Student: The target is the UPF0291 protein YlaC from Lactococcus lactis subsp. lactis: MAITNEQVERINELARKKKAEGLSEAELEEQALLRRAYLDSVKANFRSQVETIKVIDEKTGEDVTPDKLKEIQRKNGMRD

The starting design is an antibody Fv: VH: QVQLQESGPGLVKPSETLSLTCTVSGFSISGFLLHWVRQAPGKGLEWLGVIADAGSTKYNTPFTSRLTISVDTSKNQFSLKLSSVTAADTAVYYCARFMPDDDHHWGQGTLVTVSS VL: EIVLTQSPDFQSVTPKEKVTITCRASQSVGSSLHWYQQKPDQSPKLLIKHASSLASGIPSRFSGSGSGTDFTLTINSLEAEDAATYYCQQSYQMPWTFGQGTKLEIK

Computed backbone of the complex, before any changes:
């Protein structure tokens, strides 16, 4: 799952707040999770777009990615 | 304290491979974005590429066929190789660490001249 | 690729005056825009991160503002040591890009 624009703005907000006033324990935990998510999103973006694509059925929410693409994604560490 | 230091030959012949190493201290290279940036004499800054989490790489478009960024975790180092160099590749080369939740850290830079 | 265009390219400035440098992005970068100072034969030095956050050890006469596509670096009461080239840089998407630079000189 790619990190959203809103999550990037939250990372920037937390970085600004940390410099200005420090962060609470909950905010430090949020920052660590967002930092990890950012790093994982950057790594996923480096791979080919085909290798990171998940095809989701809008009505069921089911992952309907073709099996051959799933295999490539698993081999490259992009899917479970 | 976080430090990055570039090293490698300052003179490279045209058509050969430019090779630089960045030695880091004060942090492990896993868990970070580590970058190469260059600056031709009298010119602006040009982002070359990045290695993420000591494994995945991304290169700026003009360099995709010539650039390799790699890592040696046992030495806490990451490296740049740029093949088929020309005089246009003469520049100061910087290694850097940048994460969105942290300050930016730069090496001091090393000049590489491409000349016969 | 996100193009960053700075204005002006060059400015000659009287000490103690206020200096404003702008950076316009070709598409929104949110607040993922940073400002660097570079003096001759030195590596870039981070001044402002995330549009408005002052980096560690940077004098308070430096400030940054903006979001989206239009950003400003301000030096309130210029000092002689502020003669340098200034770059904006975006980290919103790769490839990361820098503005072309703004050179400040002291009159």
């Amino acid at each position: 799952m790619a990190i959203t624009n809103e999550q990037v703005e939250r990372i920037n907000e937390l970085a600004r707040k940390k410099k200005a006033e420090g962060l609470s324990e909950a905010e430090l935990e949020e920052q660590a999770l967002l930092r990890r998510a950012y790093l994982d999103s950057v790594k996923a973006n480096f791979r080919s777009q085909v290798e990171t694509i998940k095809v989701i059925d809008e009505k069921t929410g089911e992952d309907v990615t073709p099996d051959k693409l799933k295999e490539i994604q698993r081999k490259n560490g992009m899917r479970d | 304290q976080v430090q990055l230091q570039e090293s490698g030959p300052g003179l490279v012949k045209p058509s050969e491979t430019l090779s630089l190493t960045c030695t880091v201290s004060g942090f492990s290279i896993s868990g970070f974005l580590l970058h190469w940036v260059r600056q031709a004499p009298g010119k602006g800054l040009e982002w070359l590429g990045v290695i993420a989490d000591a494994g995945s790489t991304k290169y700026n478009t003009p360099f995709t066929s010539r650039l390799t960024i790699s890592v040696d975790t046992s030495k806490n180092q990451f490296s740049l190789k740029l093949s088929s160099v020309t005089a246009a590749d003469t520049a100061v080369y910087y290694c850097a660490r940048f994460m969105p939740d942290d300050d930016h850290h730069w090496g001091q830079g090393t000049l590489v001249t491409v000349s016969s | 690729e996100i193009v960053l265009t700075q204005s002006p390219d060059f400015q000659s400035v009287t000490p103690k005056e206020k200096v404003t440098i702008t950076c316009r992005a070709s598409q929104s970068v949110g607040s993922s825009l940073h400002w660097y100072q570079q003096k001759p034969d030195q590596s870039p030095k981070l001044l402002i991160k995330h549009a408005s956050s002052l980096a560690s050890g940077i004098p308070s006469r430096f400030s940054g503002s903006g979001s989206g596509t239009d950003f400003t670096l301000t030096i309130n009461s210029l000092e002689a040591e502020d003669a340098a080239t200034y770059y904006c840089q975006q980290s919103y998407q790769m490839p990361w890009t820098f503005g072309q630079g703004t050179k400040l000189e002291i009159k």

How does it sit on the target?

Tutor: All structures and outcomes here are computed predictions, untested by experiment. Numbering is sequential along each chain; antibody residues are marked heavy or light, and all others are the target's.

The Fv lies across helices. Light Ser31, Ser32 and His50 hydrogen bond to the target's Asn12, and light Tyr92 to Asn5. Heavy Leu33 and Pro100 rest against Tyr38, while heavy Val50, Ser56 and Lys58 join light Met94 around Phe46. Salt bridges link heavy Asp101 to Arg35, and heavy Asp53 to Arg36 and Lys43. Each mutant is compared with the parent sequence, meaning the best design so far.

Student: What comes of swapping heavy threonine 57 to tryptophan, lysine 58 to threonine and aspartate 103 to tyrosine?

Tutor: Predicted binding is about unchanged, so the parent sequence stays. Heavy Thr57 only grazes Phe46, whereas the tryptophan lies along Arg47, Ser48 and Gln49 and hydrogen bonds to the Arg47 backbone. Heavy 58 still meets Phe46, and heavy 103 remains without a steady partner. Light Ser31 loses hydrogen bonds, which may offset the gains.

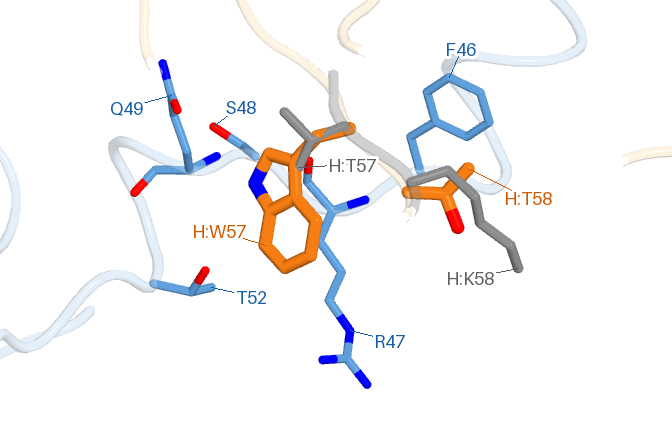
Heavy threonine 57 to tryptophan and lysine 58 to threonine near Phe46 and Arg47, with old side chains gray, new ones orange and target residues blue. Only one of the repeated predictions is pictured each time, with dashes for its possible hydrogen bonds; a bond that most other predictions lack is treated as absent in the text.

Student: And heavy serine 56 to aspartate, heavy proline 100 to methionine and light histidine 50 to tyrosine?

Tutor: Together they are predicted to be harmless, but are not kept. The original residues touch Phe46, the Ile11 and Tyr38 pair, and Asn12, respectively. The mutant cannot be placed reliably, so its contacts are unknown.

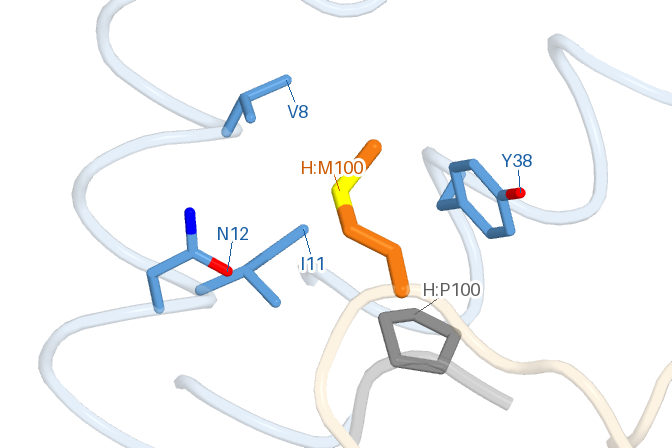
Heavy proline 100 to methionine, with Ile11 and Tyr38.

Student: What about light serine 52 to aspartate?

Tutor: Predicted binding is probably reduced. The serine just brushes Arg16. An acid might seem a natural partner for arginine, but the mutant's position is too uncertain to show a salt bridge or explain the result.

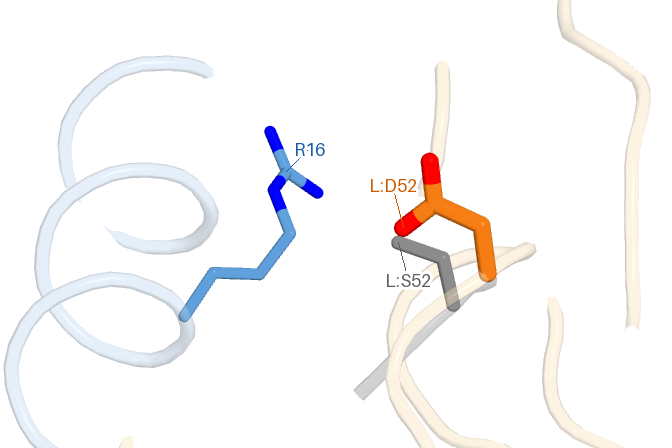
Light serine 52 to aspartate, with Arg16.

Student: Suppose we swap heavy lysine 58 to asparagine, heavy aspartate 101 to glutamine and light serine 31 to tryptophan?

Tutor: By the model, this mutant is about as likely to bind, and the parent sequence stands. It replaces a neighbor of Phe46, the charge paired with Arg35 and a hydroxyl by Glu9 and Asn12. Without a dependable structure, the tolerance is unexplained.

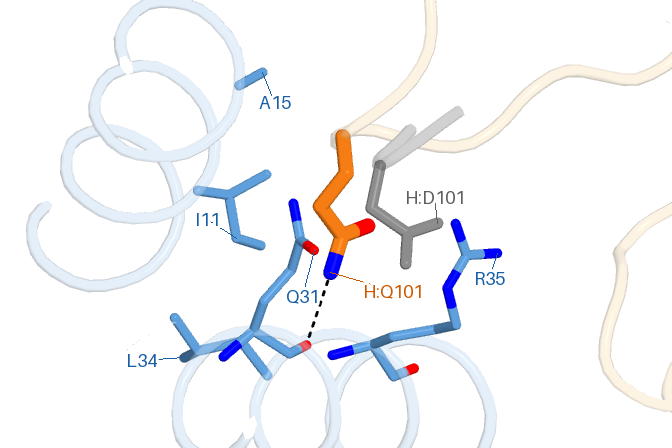
Heavy aspartate 101 to glutamine, with Gln31 and Arg35.

Student: How about heavy leucine 33 to tyrosine with light serine 32 to alanine?

Tutor: The pair is predicted to be harmful. Tyrosine may be too bulky where leucine meets Tyr38 and Leu39, and alanine lacks serine's hydroxyl for bonding to Asn12. The new arrangement is unclear, and either swap could be responsible.

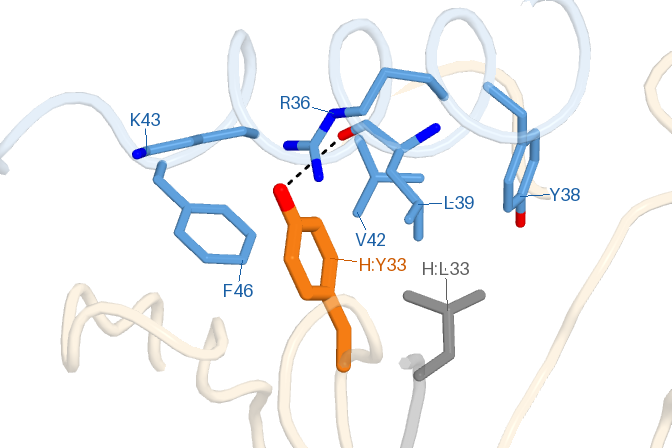
Heavy leucine 33 to tyrosine, with Tyr38 and Leu39.

Student: And light serine 32 to asparagine alone?

Tutor: It is probably less likely to bind, by the model. Serine's short side chain may suit the hydrogen bond to Asn12, which would also fit the alanine mutant, though asparagine's contacts are unresolved.

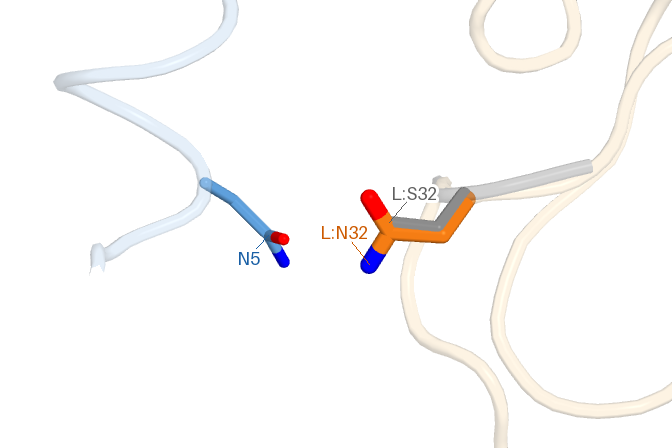
Light serine 32 to asparagine, with Asn5.

Student: What happens with light serine 31 to lysine and histidine 50 to aspartate?

Tutor: Predicted binding is essentially unchanged, and neither is adopted. The lysine gives up serine's bonds to Glu9 and Asn12, and the aspartate hardly reaches histidine's partner, Asn12. The antibody shifts, bringing heavy Tyr59 to Lys75 and heavy Thr61 to Asn76, perhaps in compensation.

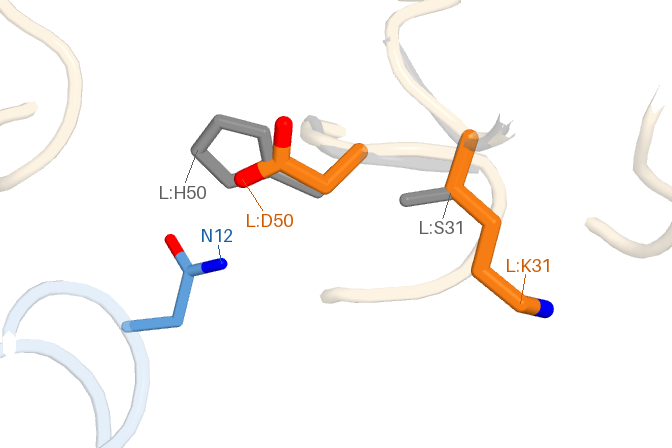
Light serine 31 to lysine and histidine 50 to aspartate, with Asn12.

Student: What of heavy valine 50 to lysine, alanine 52 to phenylalanine and aspartate 101 to leucine?

Tutor: These are predicted to be harmful. No trustworthy placement emerges, but charge and bulk may fit poorly where small nonpolar residues flank Phe46, and leucine cannot keep the salt bridge to Arg35.

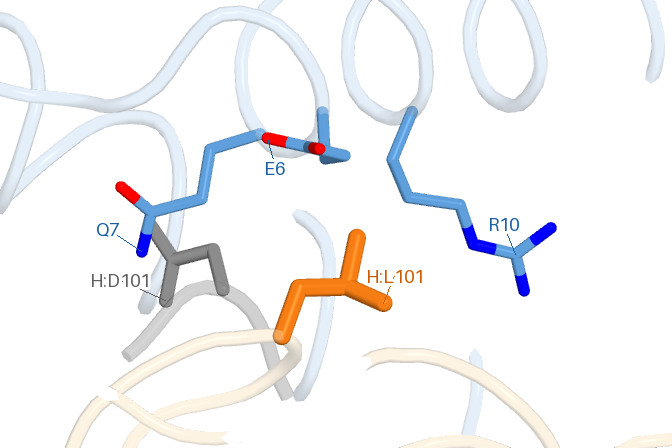
Heavy aspartate 101 to leucine, with Glu6, Gln7 and Arg10.

Student: And heavy aspartate 53 to glutamine with threonine 57 to leucine?

Tutor: They are predicted to be harmless, leaving the parent sequence in place. The threonine scarcely touches Phe46, but the aspartate pairs with Arg36 and Lys43, so that charge may be dispensable. Where the replacements sit is uncertain.

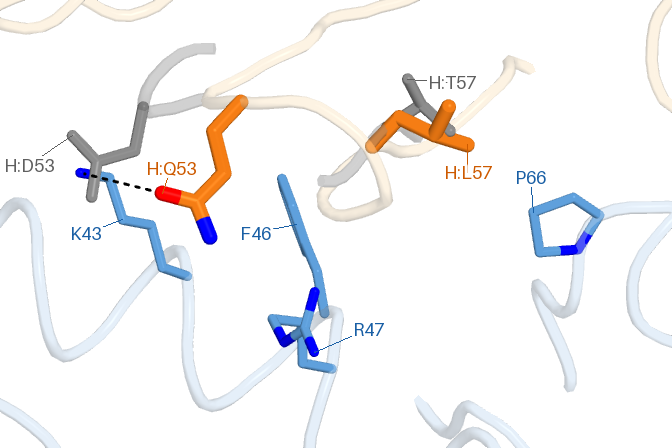
Heavy aspartate 53 to glutamine and threonine 57 to leucine, with Lys43 and Phe46.

Student: How do heavy aspartate 53 to serine, methionine 99 to glutamate and aspartate 101 to serine fare?

Tutor: Predicted binding is reduced. Both aspartates' salt bridges are given up, along with the methionine against Arg35. The added glutamate apparently cannot make up for this, although the geometry is unsettled.

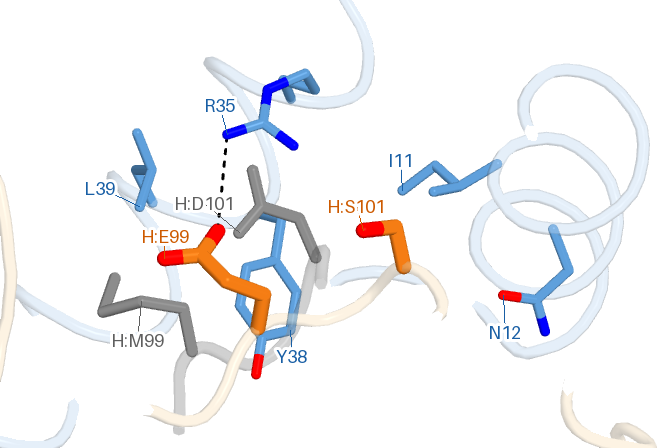
Heavy methionine 99 to glutamate and aspartate 101 to serine, with Arg35 and Tyr38.

Student: What about heavy glycine 31 to asparagine, heavy alanine 54 to glutamate and light glycine 30 to leucine?

Tutor: This mutant is far more likely to bind, by the model, and becomes the parent sequence. Heavy Asn31 keeps glycine's backbone hydrogen bond to Arg35 and adds a bond to Arg36. Heavy Glu54 leans on Lys43, where alanine has no steady contact, placing an acid in a basic region. Light Leu30 covers Asn5, Val8 and Glu9, while glycine only skims Glu9. Longer side chains plausibly fill unused space, but no single swap can take the credit.

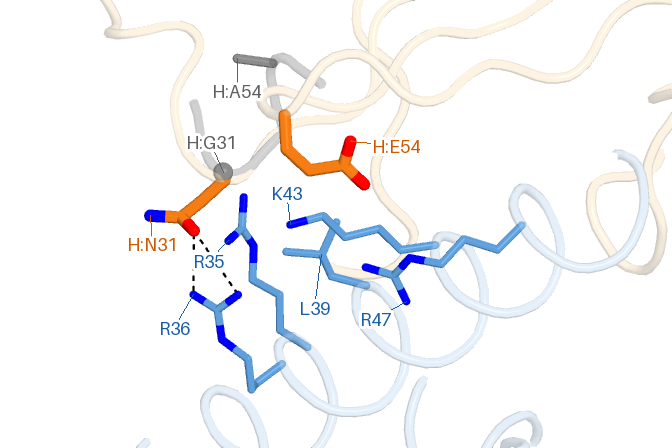
Heavy glycine 31 to asparagine and alanine 54 to glutamate, with Arg35, Arg36 and Lys43.

Student: From there, what do heavy lysine 58 to leucine and light serine 53 to threonine do?

Tutor: They are predicted to be harmful and are dropped. Leucine retains lysine's contact with Phe46, but threonine only grazes Arg16, which serine rests against. The antibody moves, and light Leu30 loses Val8 and Glu9, possibly outweighing new heavy chain contacts.

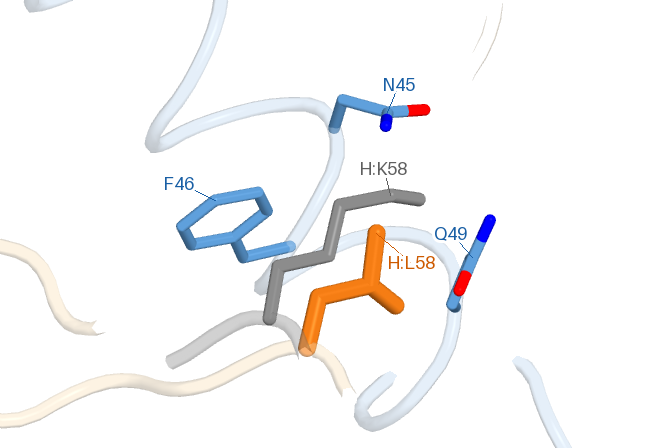
Heavy lysine 58 to leucine, with Asn45, Phe46 and Gln49.

Student: And light alanine 55 to glutamate?

Tutor: Predicted binding is improved, so the swap joins the parent sequence. Alanine has no lasting contact, whereas glutamate has the reach and charge for a salt bridge with Lys19. That seems worth more than the hydrogen bond lost between light His50 and Asn12.

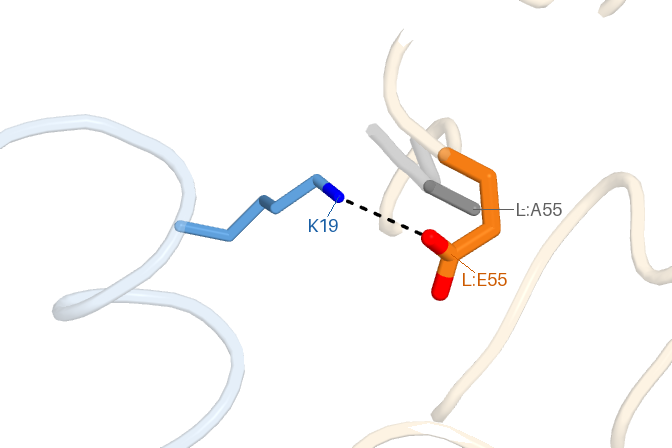
Light alanine 55 to glutamate, with Lys19.

Student: How about heavy phenylalanine 32 to tyrosine with light tryptophan 96 to tyrosine?

Tutor: The pair is predicted to be helpful, and both carry forward. Heavy Tyr32 settles against Arg35 and light Tyr96 hydrogen bonds to Tyr38, partners the old rings barely reach. Tyrosine may suit both sites by offering a ring tipped with a hydroxyl, though their shares cannot be separated. Meanwhile, Lys19 trades a hydrogen bond with light Ser56 for a salt bridge with heavy Asp103.

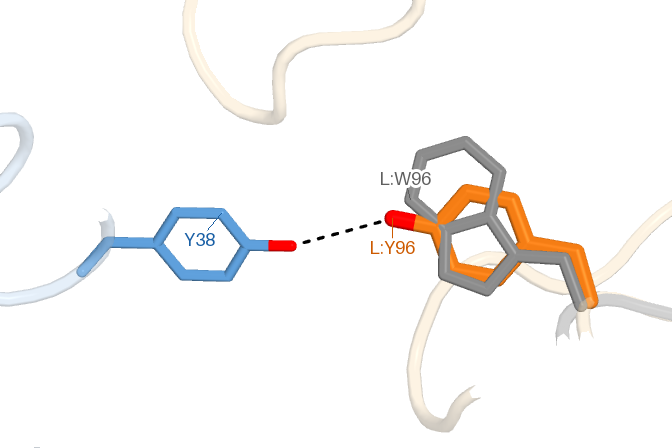
Light tryptophan 96 to tyrosine, with Tyr38.

Student: What does light histidine 50 to tryptophan do?

Tutor: Predicted binding is sharply reduced, so histidine stays. It lies against Asn12 and Arg16, while tryptophan contacts Val8 and Asn12. The larger ring may force the accompanying shift, which costs heavy Glu54 the salt bridge it has with Arg47 in the parent sequence and takes heavy Met99 off Arg35.

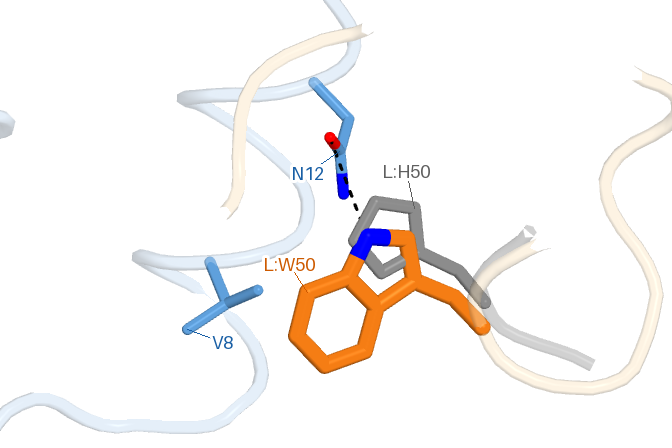
Light histidine 50 to tryptophan, with Val8 and Asn12.

Student: And light serine 53 to tyrosine?

Tutor: By the model, it is far less likely to bind. Both residues rest on Arg16, so the local contact does not explain it. Despite gains elsewhere, heavy Glu54 loses Arg47, heavy Asp101 loses Gln31 and light Leu30 loses Val8. The threonine mutant shares those last two losses, suggesting that extra bulk here disturbs the wider fit.

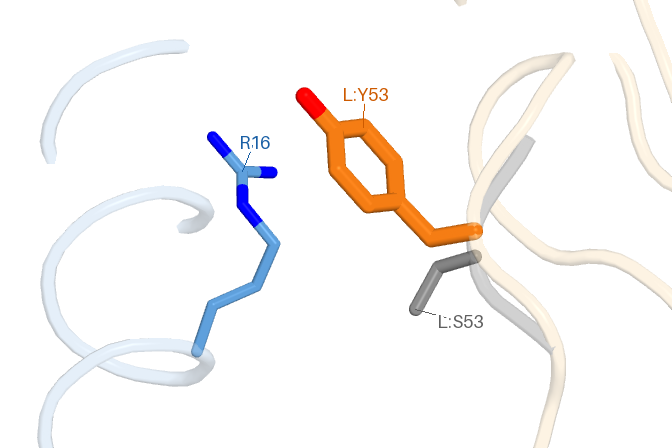
Light serine 53 to tyrosine, with Arg16.

Student: Which design ranks highest overall?

Tutor: The one carrying heavy Asn31, Tyr32 and Glu54 with light Leu30, Glu55 and Tyr96. Its predicted binding is greatly improved over the start, with moderate confidence in the modelled interface. Its sequence is: VH: QVQLQESGPGLVKPSETLSLTCTVSGFSISNYLLHWVRQAPGKGLEWLGVIADEGSTKYNTPFTSRLTISVDTSKNQFSLKLSSVTAADTAVYYCARFMPDDDHHWGQGTLVTVSS VL: EIVLTQSPDFQSVTPKEKVTITCRASQSVLSSLHWYQQKPDQSPKLLIKHASSLESGIPSRFSGSGSGTDFTLTINSLEAEDAATYYCQQSYQMPYTFGQGTKLEIK

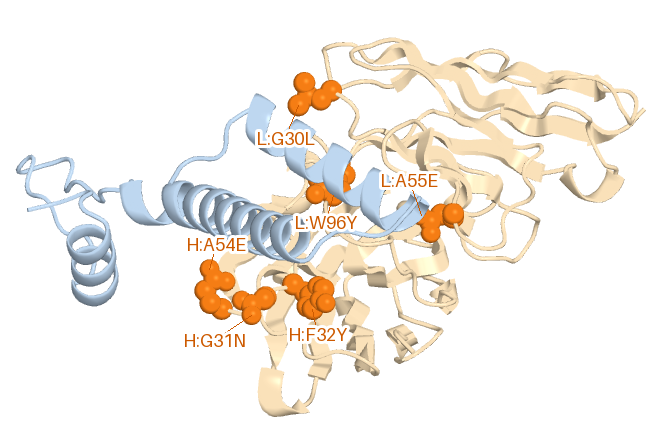
The whole final complex, with the target pale blue, the antibody pale orange and side chains that differ from the start as orange spheres.

Student: So what does this target want from a binder?

Tutor: The predictions favor acids facing its basic residues: light Glu55 at Lys19, the one gain isolated by a single swap, along with heavy Asp101 at Arg35 and heavy Glu54 at Arg47. Not every charge seems essential, since mutants with glutamine at heavy 53 or 101 hold level.

They also favor nonpolar cover from light Leu30 over Val8, heavy Leu33 against Leu39, and small heavy Val50 and Ala52 beside Phe46. Heavy Asn31 and light Tyr96 supply hydrogen bonds to Arg36 and Tyr38, and heavy Tyr32 lays a ring against Arg35. Support for all these comes from combined swaps.

Around Asn12 and Arg16, the predictions favor serine at light 53 and probably light 32, and keeping histidine at light 50, although tyrosine and aspartate are tolerated there in combinations. They disfavor mutants that crowd Phe46 or strip other salt bridges while also removing heavy Asp101. The clearest things to avoid are tryptophan at light 50 and tyrosine at light 53.